Mutating an antibody Fv against a MarR-type protein

The starting design is an antibody Fv modelled against an HTH marR-type domain-containing protein.

Target: MSVISDDAAEARARGWRTLAALHARIEDALERALQREHDLSVSEYTVLDALSRQPDGRYLRMNQLSRAVVLSQSATTRLVTRLEQRGLLQRYLCPDDRRGIYTELTDVGRAALERALPTHEAVLADALRQARDEPELAPLVGVLGVR

Starting design: VH: QVQLQESGPGLVKPSETLSLTCTVSGGSIDSDINYDGWIRQPPGKGLEWIGSIFDPDFTLYNPSLKSRVTISVDTSKNQFSLKMNSMTAADTAVYYCARREAPIRRRNPTSGSNYFDYWGQGTLVTVSS VL: QSALTQPPSVSGAPGQRVAISCTGSSAKKGSVIVFHWYQQLPRTAPKLLIYGNNKRPSGVPDRFSGSQSGTSASLVITGLQPEDEADYFCQSFGSRSDATVFGTGTKVTVL

Computed backbone of the complex, before any changes:
Amino acid sequence: MSVISDDAAEARARGWRTLAALHARIEDALERALQREHDLSVSEYTVLDALSRQPDGRYLRMNQLSRAVVLSQSATTRLVTRLEQRGLLQRYLCPDDRRGIYTELTDVGRAALERALPTHEAVLADALRQARDEPELAPLVGVLGVR
Amino acid sequence: QVQLQESGPGLVKPSETLSLTCTVSGGSIDSDINYDGWIRQPPGKGLEWIGSIFDPDFTLYNPSLKSRVTISVDTSKNQFSLKMNSMTAADTAVYYCARREAPIRRRNPTSGSNYFDYWGQGTLVTVSS
Amino acid sequence: QSALTQPPSVSGAPGQRVAISCTGSSAKKGSVIVFHWYQQLPRTAPKLLIYGNNKRPSGVPDRFSGSQSGTSASLVITGLQPEDEADYFCQSFGSRSDATVFGTGTKVTVL
């Protein structure tokens, strides 16, 4: 048996647990603040943000959106449908793209995202600063390039 | 022009199941994206949303009705349907089917899509023995 | 789950302005809520009148206008006409209930 292989596997597992812990902490802080101040979940914010970051600010095909927010196609569709029912985004058909389904922010959705963005930025920055003060998390925060 | 027509029984006995079908003409039900819904209106009262179907695998229902309602789509017949179990006298109402057409690509979309721009004429369903 | 609150009735003479309010009672502060409006003439199905707070479908006269502020919406009819006598319903979507909600309805009477 290789002792080197066992040590490497344990190091990867420990690294994963540290990353997962930091992510869960940040997500929890973001969820509380976004729900309290803006009536948005983190997932809802993430979809709106992904759409706003497109080069021409226009749209994503549904599979592109799923990849951008790192959700399954079905989870993305359900989330998009709920946001559409809220009036924050709109799906449409493009006949030239083999009936491709596209998603685009509405003006109301853009305004909602613009109001939520400062909250998201502040909470994320604060959570990363607090994590830097913890010995197990500080190296990971350093890799993310937080100043 | 998109037109909707409800069909089904006008009289249902207590405890039985209501089945209604909405036939869409002048447009088609897309299997990938739908905005089809059922709304009812008791005589002399307001509108109550029953549920909507957005694709074959995703449906939202009024929480107060969810346990006894099923909405489905048959794209080959260009129809969507309502099934409501355990009918009582309180379920006597005019039942409407309604639909929003998916927008074709636009330069400046400005609002959401939970509204209904096409409605059937409505069918009265009376629950009595 | 709970209906949107509207006044039961409003009235006006031909040519006058009437306004119909629509209020969500439990919406959280910071929520962005989109409202739609429907007109229901006597013994007919509802018809879409205003969508996305303030947009008119093709064929709806510009004397109908909508607005939204916070958790409330308003439908305004200017230049009131006899054919505007109908029931009017607002609609929104409850993000916590995942449910479409209609308003209680307002009967507009033209005097």

All structures and binding changes here are computed predictions that no measurement has confirmed. Numbering runs sequentially along each chain, without an antibody scheme. Binder residues are marked VH or VL, and unmarked residues belong to the target.

VH CDR3 lies along the target strand carrying Tyr92 and Leu93, making backbone hydrogen bonds to Leu93, while VH Ile33 rests against Arg91, Leu93 and Ile101. On the neighbouring helix, VH Phe54 and VH Phe58 cover Arg78, Thr81, Arg82 and Gln85. VH Tyr35 hydrogen-bonds to Glu84, and VL Asp98 forms a salt bridge with Arg82. VL CDR1 extends the interface to Asp39 and Val108.

Round 1 tests VH p.Asp30Tyr, and predicted affinity is about the same as at the start. This CDR1 position trades a salt bridge with Arg99 for packing against Leu93, perhaps an exchange of similar value. The mutation is not kept.

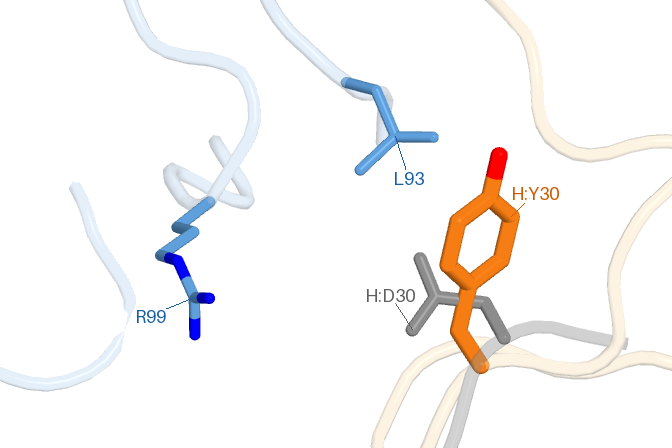
VH p.Asp30Tyr is shown with Leu93 and Arg99, the old side chain in gray, the new one in orange and target residues in blue. In every panel, a dashed line is a polar contact in that particular model; some don't hold up in repeat predictions, and the text doesn't count them.

Round 2, VH p.Arg106Tyr, comes out level with the starting design in the prediction. Neither side chain at this CDR3 position holds a steady target contact, which may be why the swap matters little. Arginine stays.

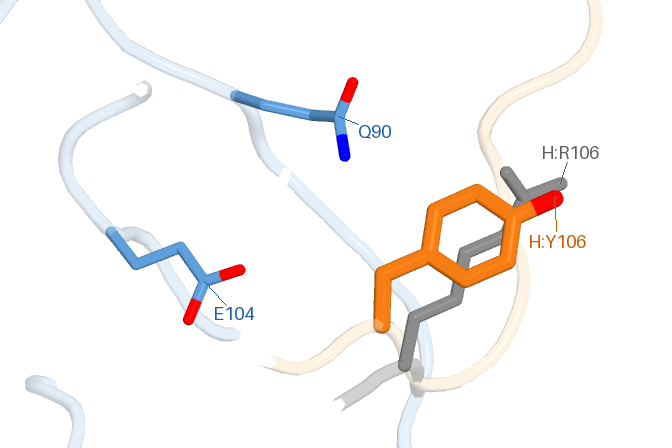
VH p.Arg106Tyr is shown with target Gln90 and Glu104.

Round 3 combines VH p.Phe54Leu, VH p.Phe58His and VL p.Ser31His, and is predicted to bind worse than the start. VH Leu54 and VL His31 preserve their predecessors' contacts, but VH His58 keeps only Arg78, giving up Thr81 and Arg82. VL Asp98 also stops packing against Arg82. Thinner coverage of the helix may outweigh new polar contacts to Arg91 and Glu37, though no mutation is isolated. The set is dropped.

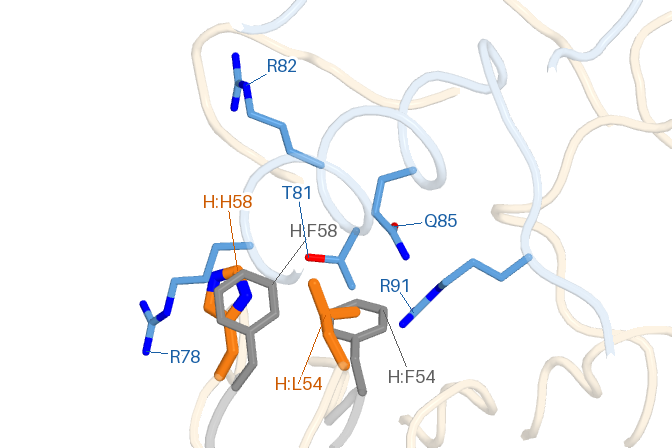
VH p.Phe58His and VH p.Phe54Leu appear with target Arg78, Thr81, Arg82 and Gln85.

In round 4, VH p.Arg100Gln, VH p.Ser113Phe and VL p.Asp98Lys together give far lower predicted affinity than the start. VH Gln100 hydrogen-bonds to Gln85, where arginine only grazed Glu84 and Gln90. VH Phe113 leaves Glu84 for Gly87, Thr106 and a backbone hydrogen bond with Gln90. VL Lys98 replaces the salt bridge to Arg82 with a nearby like charge. That repulsion plausibly contributes, despite a new salt bridge from VL Lys55 to Asp107. None is retained.

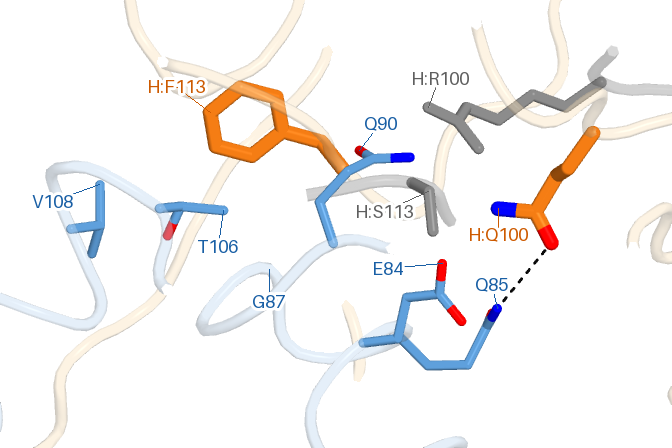
VH p.Ser113Phe and VH p.Arg100Gln appear with target Glu84, Gln85, Gly87, Gln90 and Thr106.

Round 5 brings VH p.Arg100Thr, VH p.Ser113Lys and VL p.Phe93Arg, and comes out far behind the start in the prediction. The original VH residues sit by Glu84, and VL Phe93 lies against Gln85 and Arg86. An arginine beside Arg86 could be repelled, but the variant cannot be placed reliably, so there are no new contacts to interpret. It is discarded.

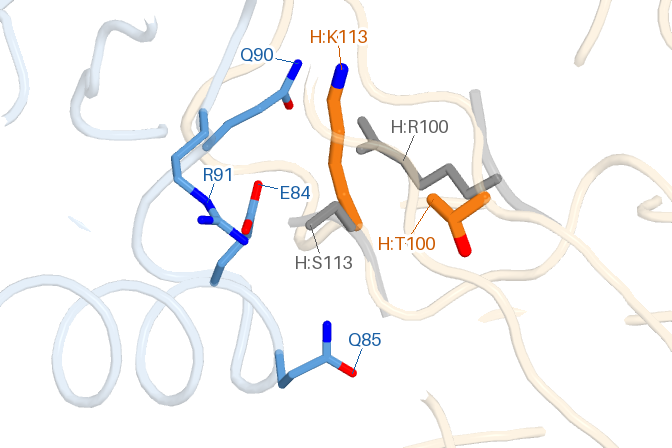
VH p.Ser113Lys and VH p.Arg100Thr are overlaid on the earlier design's pose, with target Glu84, Gln85, Gln90 and Arg91.

Round 6 tests VH p.Arg105His, which is predicted to bind better than the start. Arginine packs against Tyr92 and shares a backbone hydrogen bond with Leu93, whereas histidine only brushes both. Next door, however, VH Arg106 now lies against Tyr92 and forms a salt bridge with Glu104. The benefit therefore seems indirect, with the loop presenting a different arginine where it can pair its charge. This becomes the best design so far.

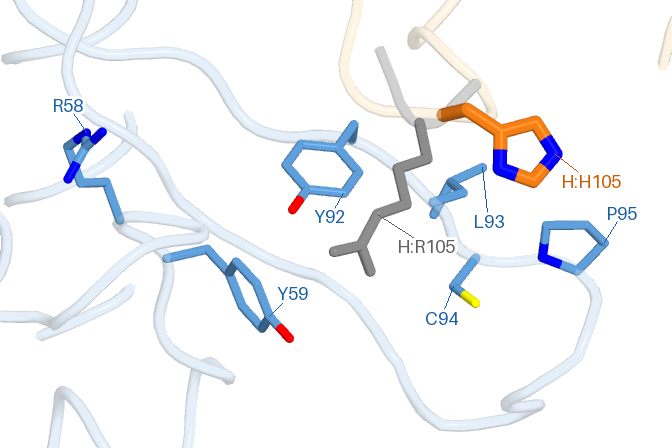
VH p.Arg105His is shown with target Tyr59, Tyr92, Leu93 and Pro95.

Round 7 adds VH p.Ile104Pro, VL p.Gly30Lys and VL p.Phe93Leu, a set predicted to destabilize that complex greatly. VH Pro104 loses isoleucine's contact with Pro95, and adjacent VH Pro103 loses its Tyr92 packing and backbone bond to Leu93. Consecutive prolines may bend the loop away from the strand. VL Lys30 sits more fully against Glu37 and His38 than glycine does, while VL Leu93 keeps Arg86 but loses Gln85. The effects cannot be separated, and all are dropped.

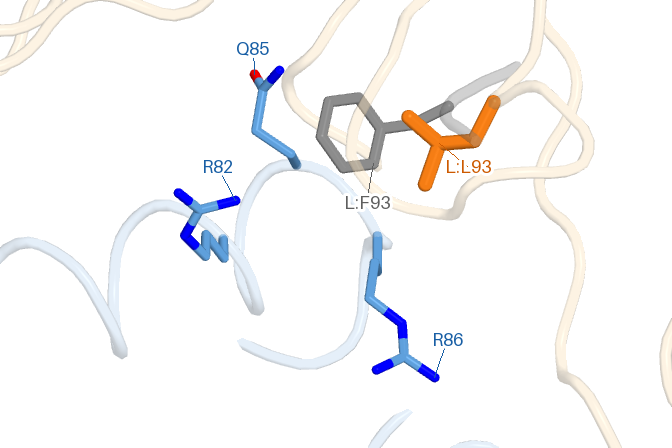
VL p.Phe93Leu is shown with target Arg82, Gln85 and Arg86.

With VH p.Thr110Ser in round 8, predicted affinity roughly matches the best design so far. Removing the methyl group replaces packing against Asp107 with glancing contacts to Gln90 and Thr106, and VH Asp57 loses a backbone hydrogen bond with Arg78. Neither loss appears costly. The mutation is not adopted here.

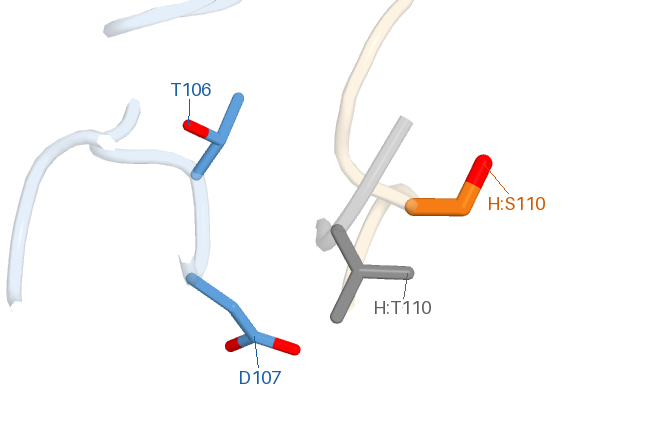
VH p.Thr110Ser is shown with target Thr106 and Asp107.

Round 9, VL p.Phe93Trp, leaves predicted binding essentially unchanged. The larger ring covers the same Gln85 and Arg86, suggesting that either aromatic suits this spot. Added packing from VH Asp32 to Ile101 and VH Ile33 to Tyr92 brings no evident advantage, and phenylalanine stays.

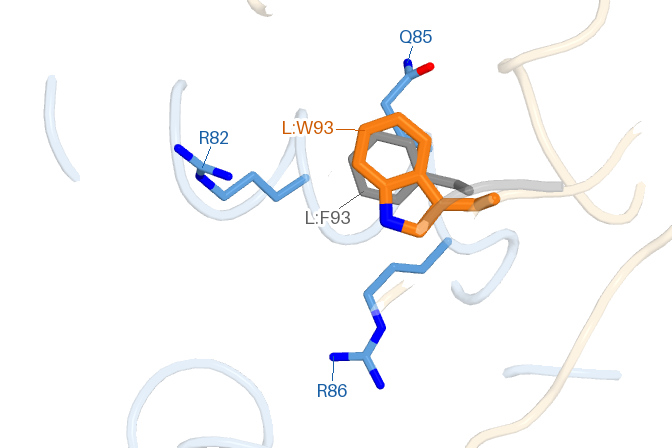
VL p.Phe93Trp is shown with target Arg82, Gln85 and Arg86.

Round 10 combines VH p.His105Gly, VH p.Thr110Ser and VH p.Asn114Ala, and comes out ahead of the round 6 design in the prediction. VH Gly105 restores the backbone hydrogen bond with Leu93, VH Ser110 loosens the contact with Asp107, and VH Ala114 meets Gln85 as asparagine does. VH Ile33 gains Tyr92, and VH Tyr35 gains a hydrogen bond to Arg91. Glycine's flexibility may ease pairing with the strand, but the credit belongs to the set, whose serine was neutral alone. All three mutations carry forward.

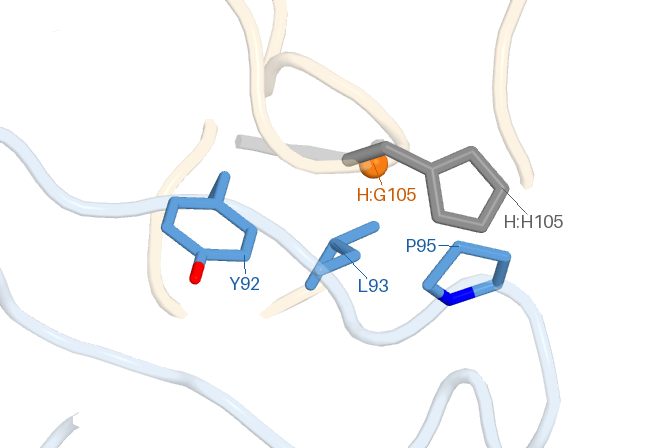
VH p.His105Gly is shown with target Tyr92, Leu93 and Pro95.

Round 11 introduces VH p.Tyr35Phe, VH p.Arg100Ile and VL p.Asp98Asn, and predicted affinity is far lower than for the round 10 design. The mutations remove the hydroxyl that bonds to Glu84 and Arg91, the salt bridge VH Arg100 now makes with Glu84, and the charge paired with Arg82. These combined losses are a plausible cause, though the variant has no dependable pose to check. It is set aside.

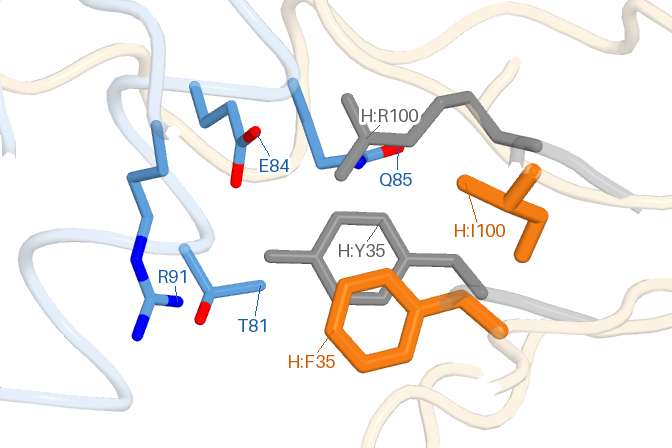
VH p.Tyr35Phe and VH p.Arg100Ile are overlaid on the earlier design's pose, with target Thr81, Glu84, Gln85 and Arg91.

Round 12, with VH p.Gly105Asp, VH p.Ser110Gly and VL p.Val34Gly, is predicted to bind far worse than the best design so far. Beforehand, VH Gly105 pairs with Leu93, VH Ser110 skims the surface, and VL Val34 nestles against Arg86, Gly87 and Val108. Losing valine's bulk or adding charge beside the strand could hurt, but the modelled placement is too uncertain to tell. None is kept.

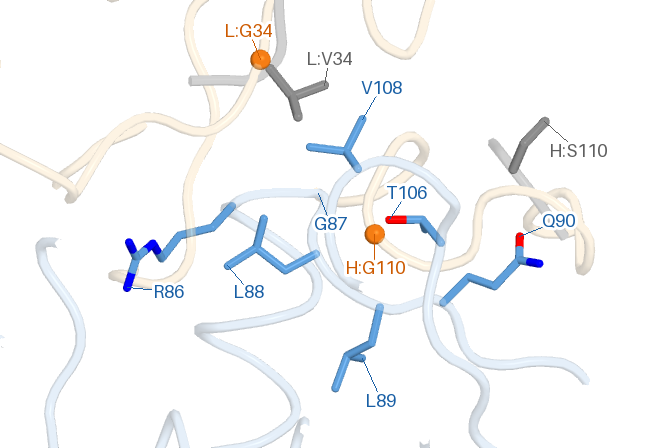
VL p.Val34Gly and VH p.Ser110Gly are overlaid on the earlier design's pose, with target Arg86, Gly87, Gln90, Thr106 and Val108.

In round 13, VL p.Val32Ile roughly ties with the round 10 design in the prediction. Isoleucine keeps Val108 and exchanges Leu88 for Ala111, Ala112 and Arg115. The packing seems to shift along the helix without improving, and valine stays.

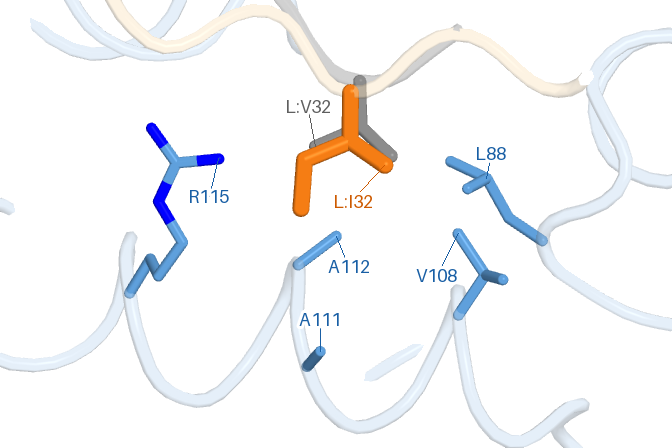
VL p.Val32Ile is shown with target Leu88, Val108, Ala111, Ala112 and Arg115.

Round 14 tests VH p.Phe54Ser, and predicted affinity hardly moves. Serine gives up the ring's contacts with Thr81 and Gln85, while VH Asp57 loses its bond with Arg78 and VH Phe58 leaves Arg82. VH Tyr35 now reaches Gln85 and VH Gly112 makes a backbone hydrogen bond with Gln90, which may compensate. The mutation is not kept.

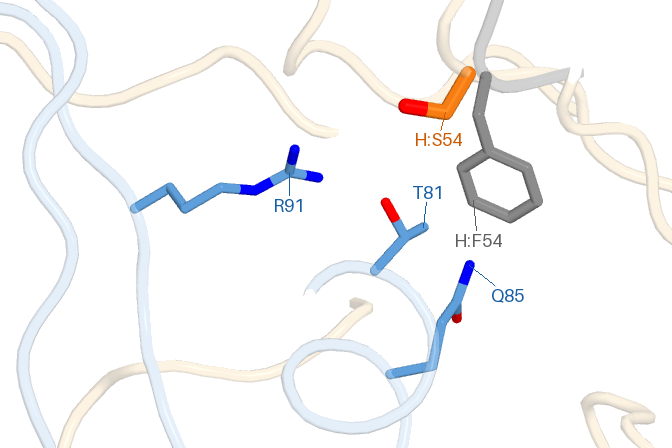
VH p.Phe54Ser is shown with target Thr81, Gln85 and Arg91.

Round 15, VH p.Leu60Tyr, is predicted to bind about as well as the best design so far. Leucine has no lasting target contact, and tyrosine only grazes Arg82. That arginine gains a backbone hydrogen bond from VL Ser95 but loses VH Phe58, apparently an even trade. Leucine remains.

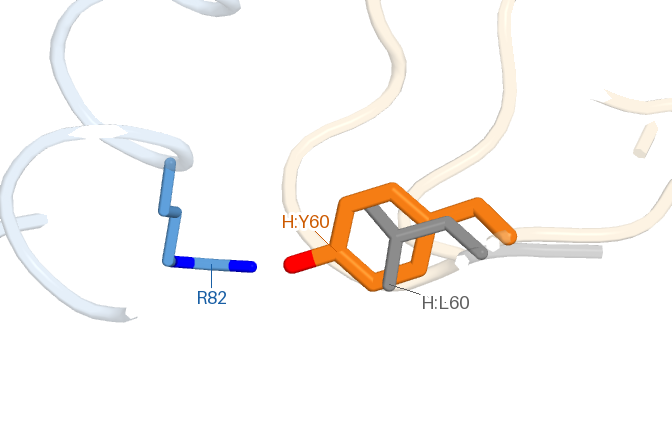
VH p.Leu60Tyr is shown with target Arg82.

In round 16, VH p.Ala114Ser makes no clear difference to predicted affinity and is not adopted. Both small side chains rest against Gln85. VH Tyr35 loses its contacts with Glu84 and Arg91, and the contacts do not explain why this costs so little.

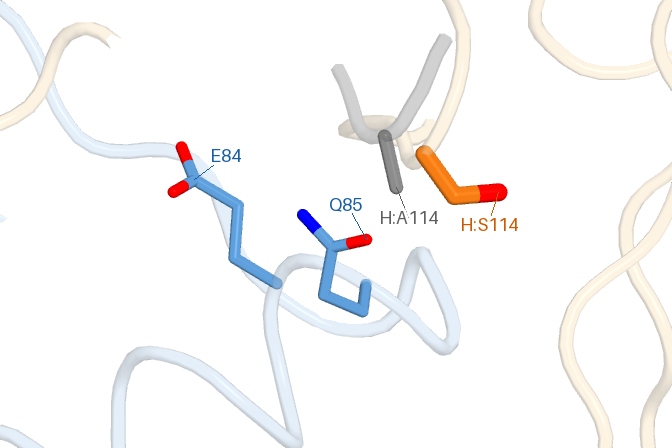
VH p.Ala114Ser is shown with target Glu84 and Gln85.

The best design overall comes from round 10 and differs from the start by VH p.Arg105Gly, VH p.Thr110Ser and VH p.Asn114Ala, all in CDR3. It is predicted to bind better than the start, and its interface is modelled with confidence.

Final design: VH: QVQLQESGPGLVKPSETLSLTCTVSGGSIDSDINYDGWIRQPPGKGLEWIGSIFDPDFTLYNPSLKSRVTISVDTSKNQFSLKMNSMTAADTAVYYCARREAPIGRRNPSSGSAYFDYWGQGTLVTVSS VL: QSALTQPPSVSGAPGQRVAISCTGSSAKKGSVIVFHWYQQLPRTAPKLLIYGNNKRPSGVPDRFSGSQSGTSASLVITGLQPEDEADYFCQSFGSRSDATVFGTGTKVTVL

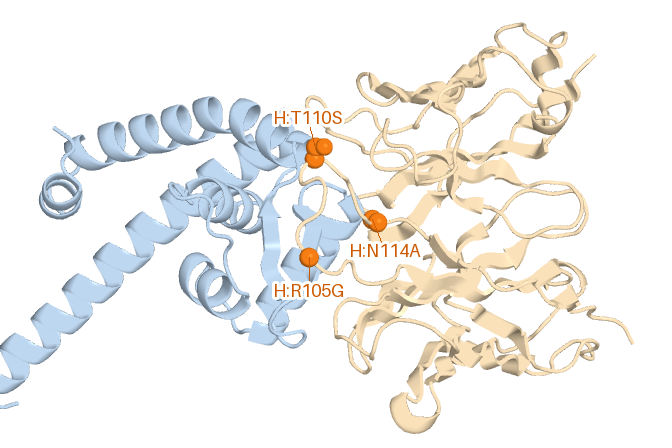
The whole final complex is shown with the target in pale blue, the binder in pale orange and side chains that differ from the start as orange spheres.

Along the target's strand, the predictions favor a loop that pairs with the Leu93 backbone through VH Pro103 and VH Gly105, flanked by hydrophobic VH Ile33 and VH Ile104. A long side chain at VH 105 appears unnecessary, with VH Arg106 covering Tyr92 and pairing with Glu104.

On the helix, they favor complementary charges, VL Asp98 opposite Arg82 and VH Arg100 opposite Glu84, along with aromatic rings at VH 58 and VL 93. VH Tyr35 adds hydrogen bonds, though these may be dispensable. Aliphatic residues at VL 32 and VL 34 cover Val108, and serines at VL 31 and VL 95 bond to Asp39. VH 30, VH 54 and VH 60 tolerate the single substitutions tried.

The predictions argue against positive charge facing Arg82 or Arg86, stripping the polar partners of Glu84 and Arg82 together, proline at VH 104, aspartate at VH 105, and shrinking VH Phe58, VL Phe93 or VL Val34. Each of these cautions comes from combined mutations, so none is established for one position alone.